# Designing a minibinder for a thioesterase domain-containing protein

The target is a thioesterase domain-containing protein from Sordariomycetes.

Target sequence: MLNYPSSPQHPSHSSSHSKHPTNPTQDWMATILPHLTIISHSADPPHPRIVFRFTVQPFHCNGLGNLHGGCAATVFDLCTSLPLGLVSCPGFWQFMGVSRTLSVTYLRPVPTGSTVDVECELLQVGRRLCTARGVMRLVAGEGAREGEEGNDGPVLAICEHGKVNTDPAAEKL

Starting binder sequence: SEEQFAKVLLILLKLAAEMIKKAGPSEEEIKKELEKLKSNVKGSEFSEDSKKKIKSSAEKVFGKENVKKYYDN

Computed backbone of the complex, before any changes:
């Protein structure tokens, strides 16, 4: 795993205490999960998808109060893995595979207190490999639509996640 | 299908339990996870059998006391 770039800094934001874990992504995970919810899901072809909603807290942020790049990457890692669960079963990605690649592109800063949607789709799933995509969008206001469908807020970051199937039958390939 | 989504909820439940145990268990964190699970189950059309399986898994992960306190109420 190469070093991730930090989120872009914003010179005008006020400083808050950042709780940067001393351990790897496991420590981010414990701080992310309580603030992560599922707002929609569909197993329908062609692209099973889940949309997550995440509320950014001060302890997710760098010293300038923007979502830390490592935290964002951990959110994507978790969220883009989960659509595979909509299609997995005994004999097909039973153990959800392991990550081979995780590519995150940071487009805009994400200030503390932001609510974002992480739109996750399973783009392709074969016997050995799968590719998922994540798009993080700002939730631009309370109650934009009933049922949280159709977030059209600005894209803050994007992710491509490649996984390798670890089922015993897939390893023989 | 509801079985596929239940699988995703159970994966998240097990992950949350693992992280809570590693970080030192907090009743507030357990409450938050159980309340999220309750909301997702209520917001989806699960059969009574699926609801039983989800609740049973939550009891195995967090204990019956916490489920009674934060999920059943």
């Amino acid at each position: 795993m190469l070093n991730y770039p930090s989120s872009p800094q914003h010179p005008s934001h006020s400083s808050s205490h950042s709780k940067h874990p001393t351990n790897p992504t496991q420590d981010w995970m414990a701080t992310i999960l309580p603030h992560l919810t599922i707002i929609s899901h569909s197993a329908d072809p062609p692209h099973p998808r889940i949309v997550f909603r995440f509320t950014v807290q001060p302890f997710h942020c760098n010293g300038l109060g923007n979502l830390h790049g490592g935290c964002a990457a951990t959110v994507f890692d978790l969220c883009t893995s989960l659509p595979l669960g909509l299609v997995s079963c005994p004999g097909f990605w039973q153990f959800m595979g392991v990550s081979r690649t995780l590519s995150v592109t940071y487009l805009r800063p994400v200030p503390t207190g932001s609510t974002v949607d992480v739109e996750c789709e399973l783009l392709q799933v074969g016997r050995r490999l799968c590719t998922a995509r994540g798009v993080m969008r700002l939730v631009a206001g309370e109650g934009a639509r009933e049922g949280e469908e159709g977030n059209d807020g600005p894209v803050l970051a994007i992710c491509e996640h490649g996984k390798v199937n670890t089922d015993p039958a897939a390893e023989k390939l | 299908s509801e079985e596929q989504f239940a699988k995703v909820l159970l994966i998240l439940l097990k992950l949350a339990a693992e992280m809570i145990k590693k970080a030192g268990p907090s009743e507030e964190e357990i409450k938050k996870e159980l309340e999220k699970l309750k909301s997702n189950v209520k917001g989806s059309e699960f059969s009574e059998d699926s609801k039983k399986k989800i609740k049973s898994s939550a009891e195995k992960v967090f204990g019956k006391e916490n489920v009674k306190k934060y999920y059943d109420n």

All structures and effects here are computed rather than measured, with each effect drawn from a comparison of predicted interfaces.

## The binder's first helix

Which is predicted to bind more strongly, the V8Q variant or the starting design?

Result: The starting design, by far, so it remains the template, the best design so far on which each variant is built. Binder V8 rests against target I50, G85 and L86, whereas the variant cannot be placed reliably. A polar amide probably suits this hydrophobic patch poorly.

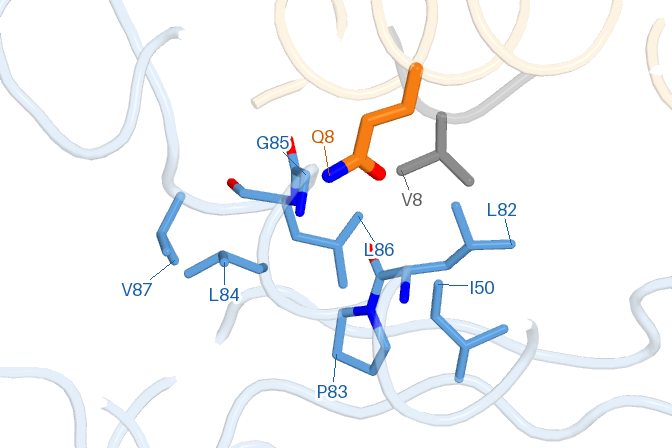
V8Q overlaid on the earlier pose near target I50, G85 and L86, with the old side chain gray, the new one orange and target residues blue. Here and below, any dashes link polar atoms that lie close in one sampled model; the text counts only contacts that most of the models share.

Does Q4F reduce the binder's affinity for the target?

Result: Yes, predicted affinity drops sharply. Binder Q4 lies against target L86 and hydrogen-bonds to its backbone. A phenyl ring cannot make that bond, which may be why no dependable binding arrangement emerges.

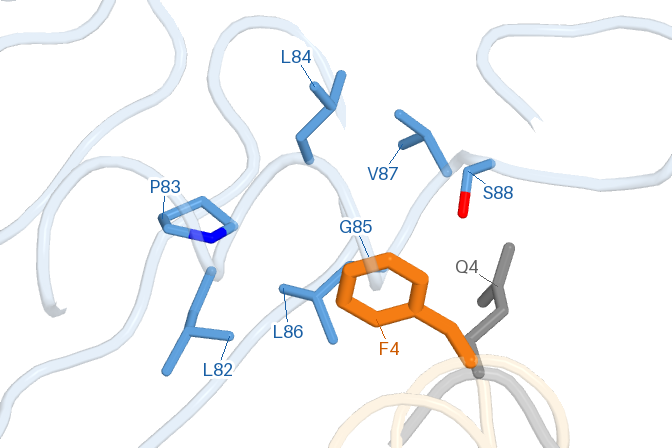
Q4F overlaid on the earlier pose near target G85, L86 and S88.

If L15K were the only difference from the template, would binding remain the same?

Result: Yes, predicted binding is about equal, and the template is kept. Binder L15 contacts target M29, L33 and L78, and lysine retains M29 and L78, probably through its hydrocarbon stem. Binder M19 also loses target L33, but new hydrogen bonds from binder K7 to target S88 and from binder N40 to the target I38 backbone may compensate.

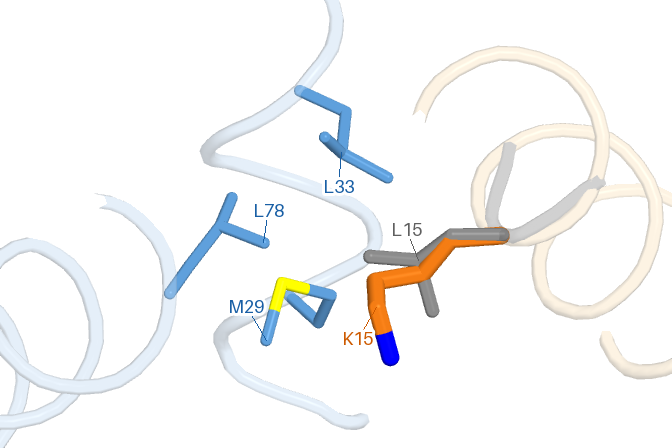
L15K beside target M29, L33 and L78.

Should V8L be a priority when choosing binders to make?

Result: No, predicted binding falls. Valine fits against target I50, G85 and L86, but leucine leaves the binder's placement uncertain. Both are hydrophobic, so size and shape seem to matter here too.

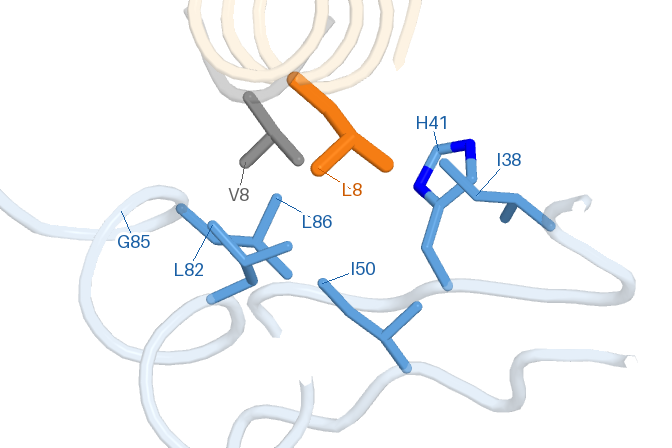
V8L among target I38, I50, L82, G85 and L86.

Rank A23H against the template: which binds more strongly?

Result: The variant is predicted to be far stronger and becomes the template. Binder A23, late in the first helix, only grazes target A30, while the larger histidine settles against it. Binder Q4 also gains a hydrogen bond to the target S88 backbone, and binder F5 and K7 reach target L86 and G85, respectively. Although binder I11 loses target M96 and binder L15 loses target L78, the helix may sit better overall.

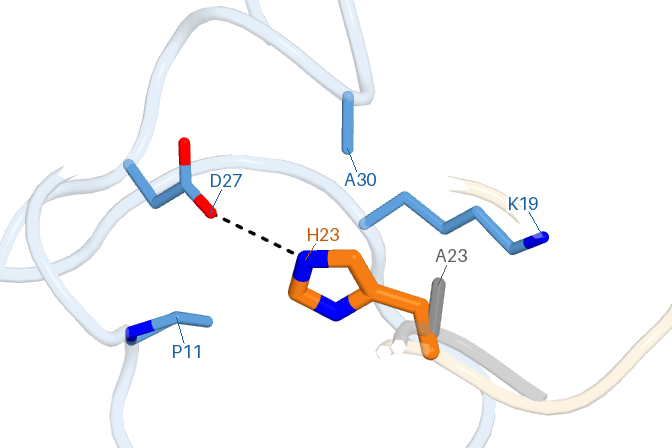
A23H near target D27 and A30, with the old binder overlaid on the new pose.

Does H23I reduce affinity?

Result: Yes, modelled affinity falls steeply, so H23 stays. Isoleucine, like alanine, scarcely reaches target A30, suggesting that the flat, polar ring fits better than an aliphatic group. Binder Q4 also loses its bond to target S88, and binder K7 and L12 come away from target G85 and L78.

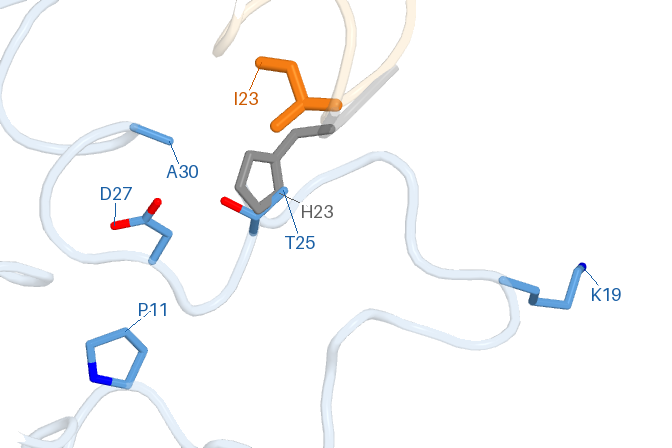
H23I near target T25, D27 and A30.

With Q4L as the only replacement, would binding stay the same?

Result: No, it is expected to decrease greatly. In this template, binder Q4 touches target L86 and hydrogen-bonds to the S88 backbone, while the variant has no reliable placement. Leucine is close to glutamine in size, so the missing amide is a likely cause, as with phenylalanine.

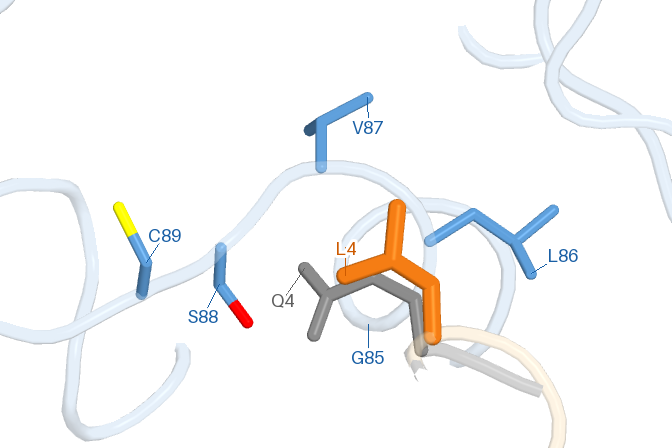
Q4L beside target L86, V87 and S88.

Does A16F deserve priority?

Result: Yes, predicted binding rises, and F16 joins H23 in the template. Binder A16 only brushes target L33, whereas phenylalanine lies against it, plausibly burying more hydrophobic surface. Elsewhere, binder Q4 bonds to the target L86 backbone and binder I11 regains target M96, while binder K7 loses a bond to target S88 and binder L12 leaves target I38 and L78.

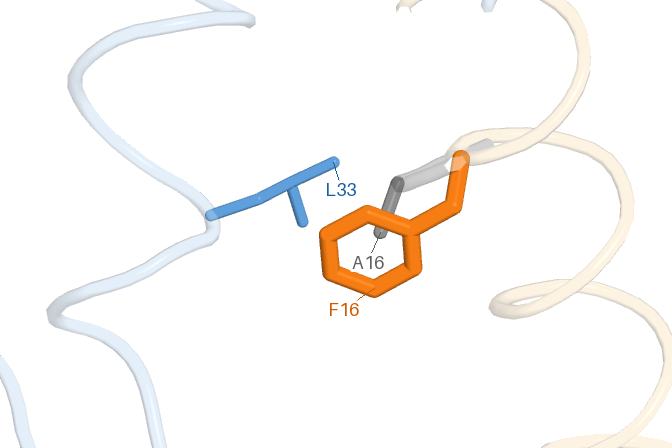
A16F beside target L33.

## The target's surfaces around S88 and P34

Which binds more strongly, the K7L variant or the template?

Result: The template, by a wide predicted margin. Binder K7 rests on target S88 and hydrogen-bonds to its backbone, while leucine contacts target G85 instead. This loop seems to favor a hydrogen-bond donor at position 7, and a new bond from binder Q4 to the target G85 backbone does not make up the difference.

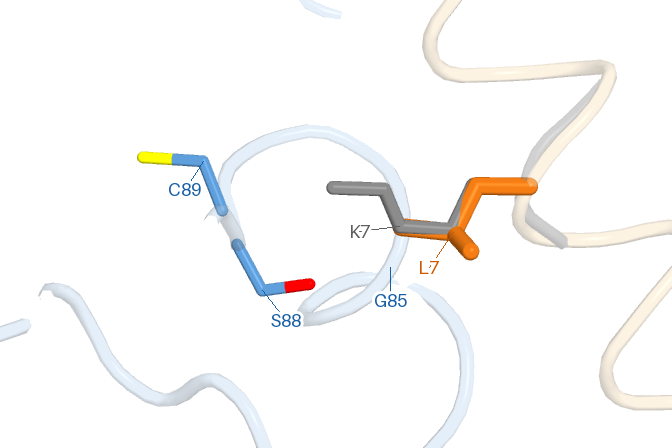
K7L near target G85, S88 and C89.

Does E33D, in the binder's second helix, lower affinity?

Result: Yes, predicted affinity is far lower. Binder E33 makes only glancing contact with target L33 and P34, yet the variant cannot be positioned with confidence. The contacts do not explain this. Aspartate keeps the charge but is less favorable in helices, which might contribute.

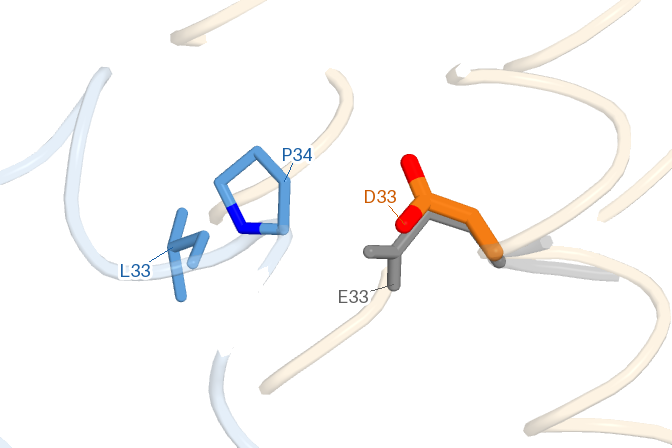
E33D near target L33 and P34.

Would binding be unchanged by K36V alone?

Result: No, a large decrease is predicted. From the second helix, binder K36 hydrogen-bonds to the backbones of target L33 and L36 and leans on T37. Valine keeps only the T37 contact. The lost bonds apparently outweigh new contacts from binder K7, L12 and F16 to target S88, I38 and P34, respectively.

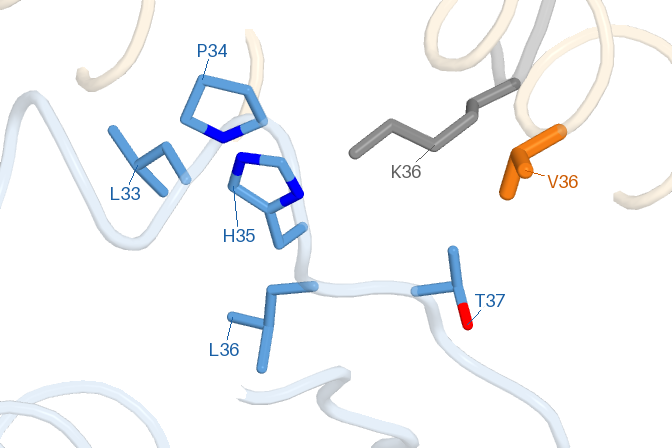
K36V beside target L33, L36 and T37.

Should V8E be prioritized?

Result: No, computed binding falls heavily. Binder V8 nestles among target I50, L82, G85 and L86, and glutamate yields no trustworthy arrangement. Burying a charge in this nonpolar hollow is probably costly.

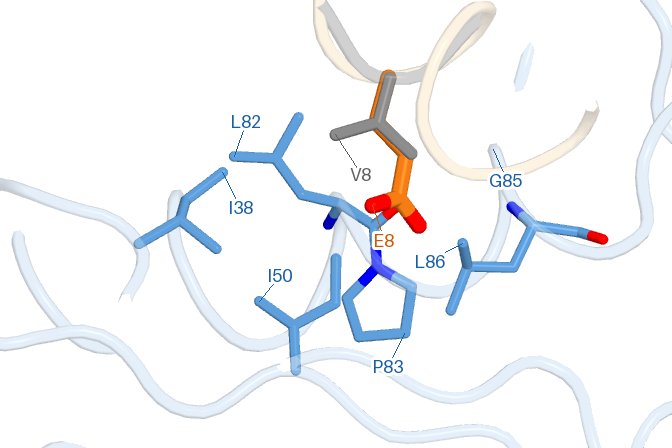
V8E overlaid on the earlier pose among target I50, L82, G85 and L86.

Rank K36L against the template: which is stronger?

Result: The template is predicted to bind far more strongly. Leucine still meets target T37 but lacks lysine's bonds to the target L33 and L36 backbones. Together with valine, this suggests that the amino group matters more than hydrophobic bulk.

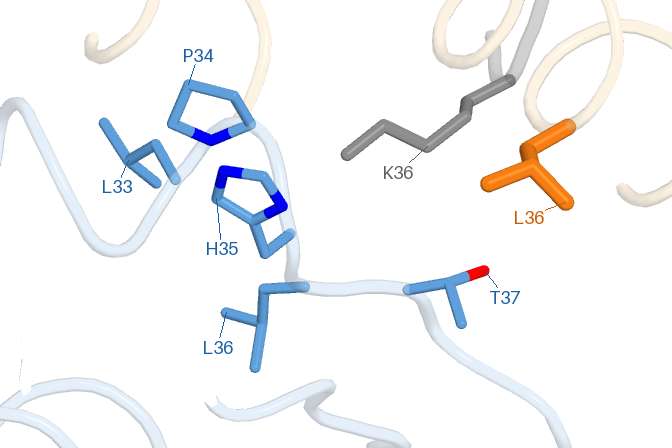
K36L beside target L33, L36 and T37.

Does K7A weaken binding?

Result: Yes, predicted binding is much weaker. Alanine gives up both the packing and the backbone bond at target S88 and only skims G85. As with leucine, losing a long hydrogen-bond donor is the likely reason.

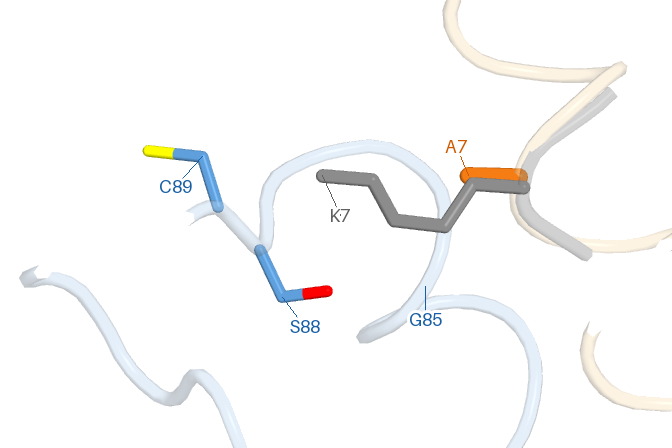
K7A near target G85, S88 and C89.

## The binder's loop and the helix before it

If P25M were the only difference, would binding remain the same?

Result: No, it is predicted to increase greatly, and M25 enters the template. Neither residue at this binder loop position makes lasting contact with the target. However, binder M19 gains contact with target P34, and binder K36 trades its bond to the target L33 backbone for one to P34. Removing the rigid proline may let the helices adjust, though that indirect explanation is tentative.

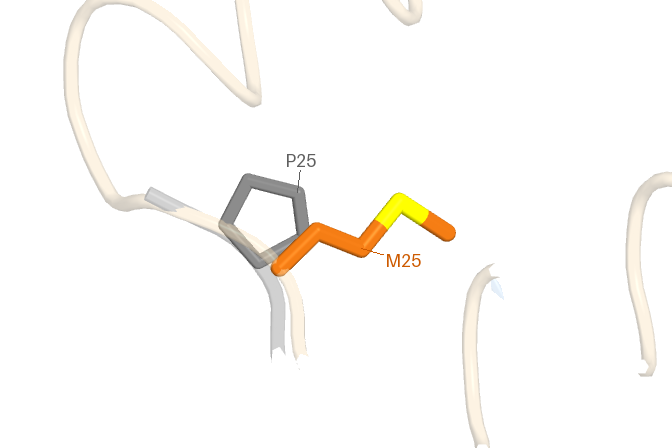
P25M, with no target residue close enough to draw.

Is F5M worth prioritizing?

Result: No, predicted binding falls. Both phenylalanine and methionine contact target I38, H41 and L86, so the partners alone do not explain the decline. A rigid ring may cover this surface better than a flexible chain.

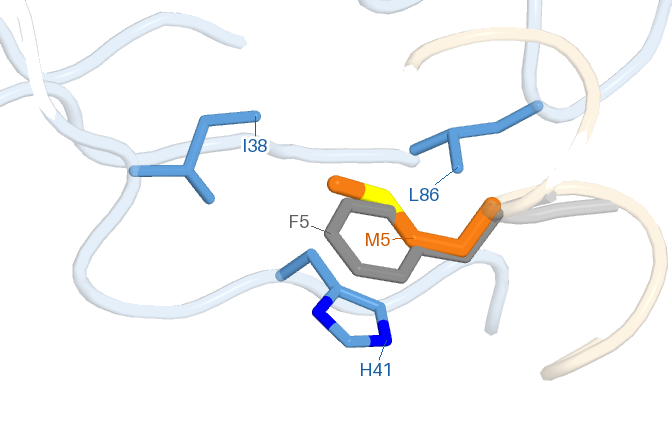
F5M against target I38, H41 and L86.

Which binds more strongly, the M19W variant or the template?

Result: The prediction favors the template. Binder M19 lies across target A30, L33 and P34. Tryptophan keeps A30 and P34 and hydrogen-bonds to the A30 backbone, and binder E2 gains a bond to target H41. It loses target L33, however, so the bulky ring may cost more in fit than the added bonds return.

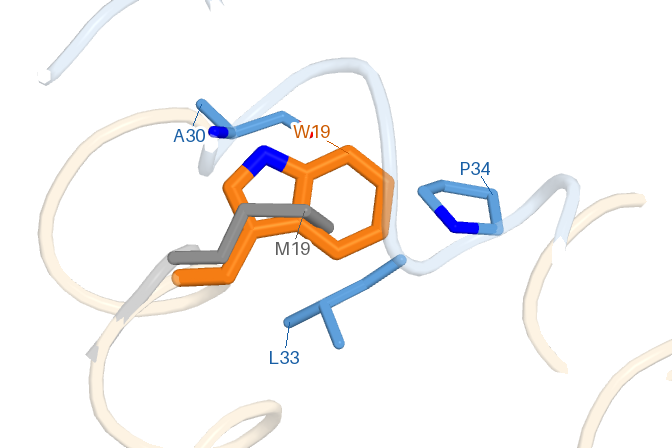
M19W beside target A30, L33 and P34.

## The whole interface

The best design overall is A16F/A23H/P25M. It has a confidently modelled interface and is predicted to bind far better than the start.

Final binder sequence: SEEQFAKVLLILLKLFAEMIKKHGMSEEEIKKELEKLKSNVKGSEFSEDSKKKIKSSAEKVFGKENVKKYYDN

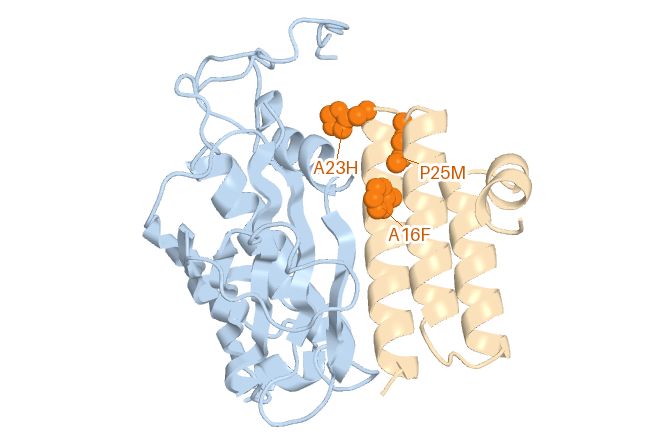
The final complex, with the target pale blue, the binder pale orange and side chains that differ from the start shown as orange spheres.

The predictions favor a first helix with a closely fitted hydrophobic face. Binder position 8 prefers compact valine against target I50, G85 and L86 over leucine, glutamine or glutamate. Phenylalanine suits binder position 5, against target I38, H41 and L86, and binder position 16, against target L33. Near target A30, the binder does better with methionine than tryptophan at 19, and with histidine than alanine or isoleucine at 23. Binder I11 and L12 contact target L82, and binder K22 hydrogen-bonds to target Q26, but no variant tests them.

The predictions also favor side chains that donate hydrogen bonds to the target's backbone: binder Q4 and K7 at target L86 and S88, and binder K36 at target P34 and L36. Nonpolar replacements there are best avoided, since each one tried carries a large predicted penalty. Away from these contacts, binder position 15 tolerates lysine in the starting design, while the predictions prefer glutamate to aspartate at binder position 33 and methionine to proline at binder position 25.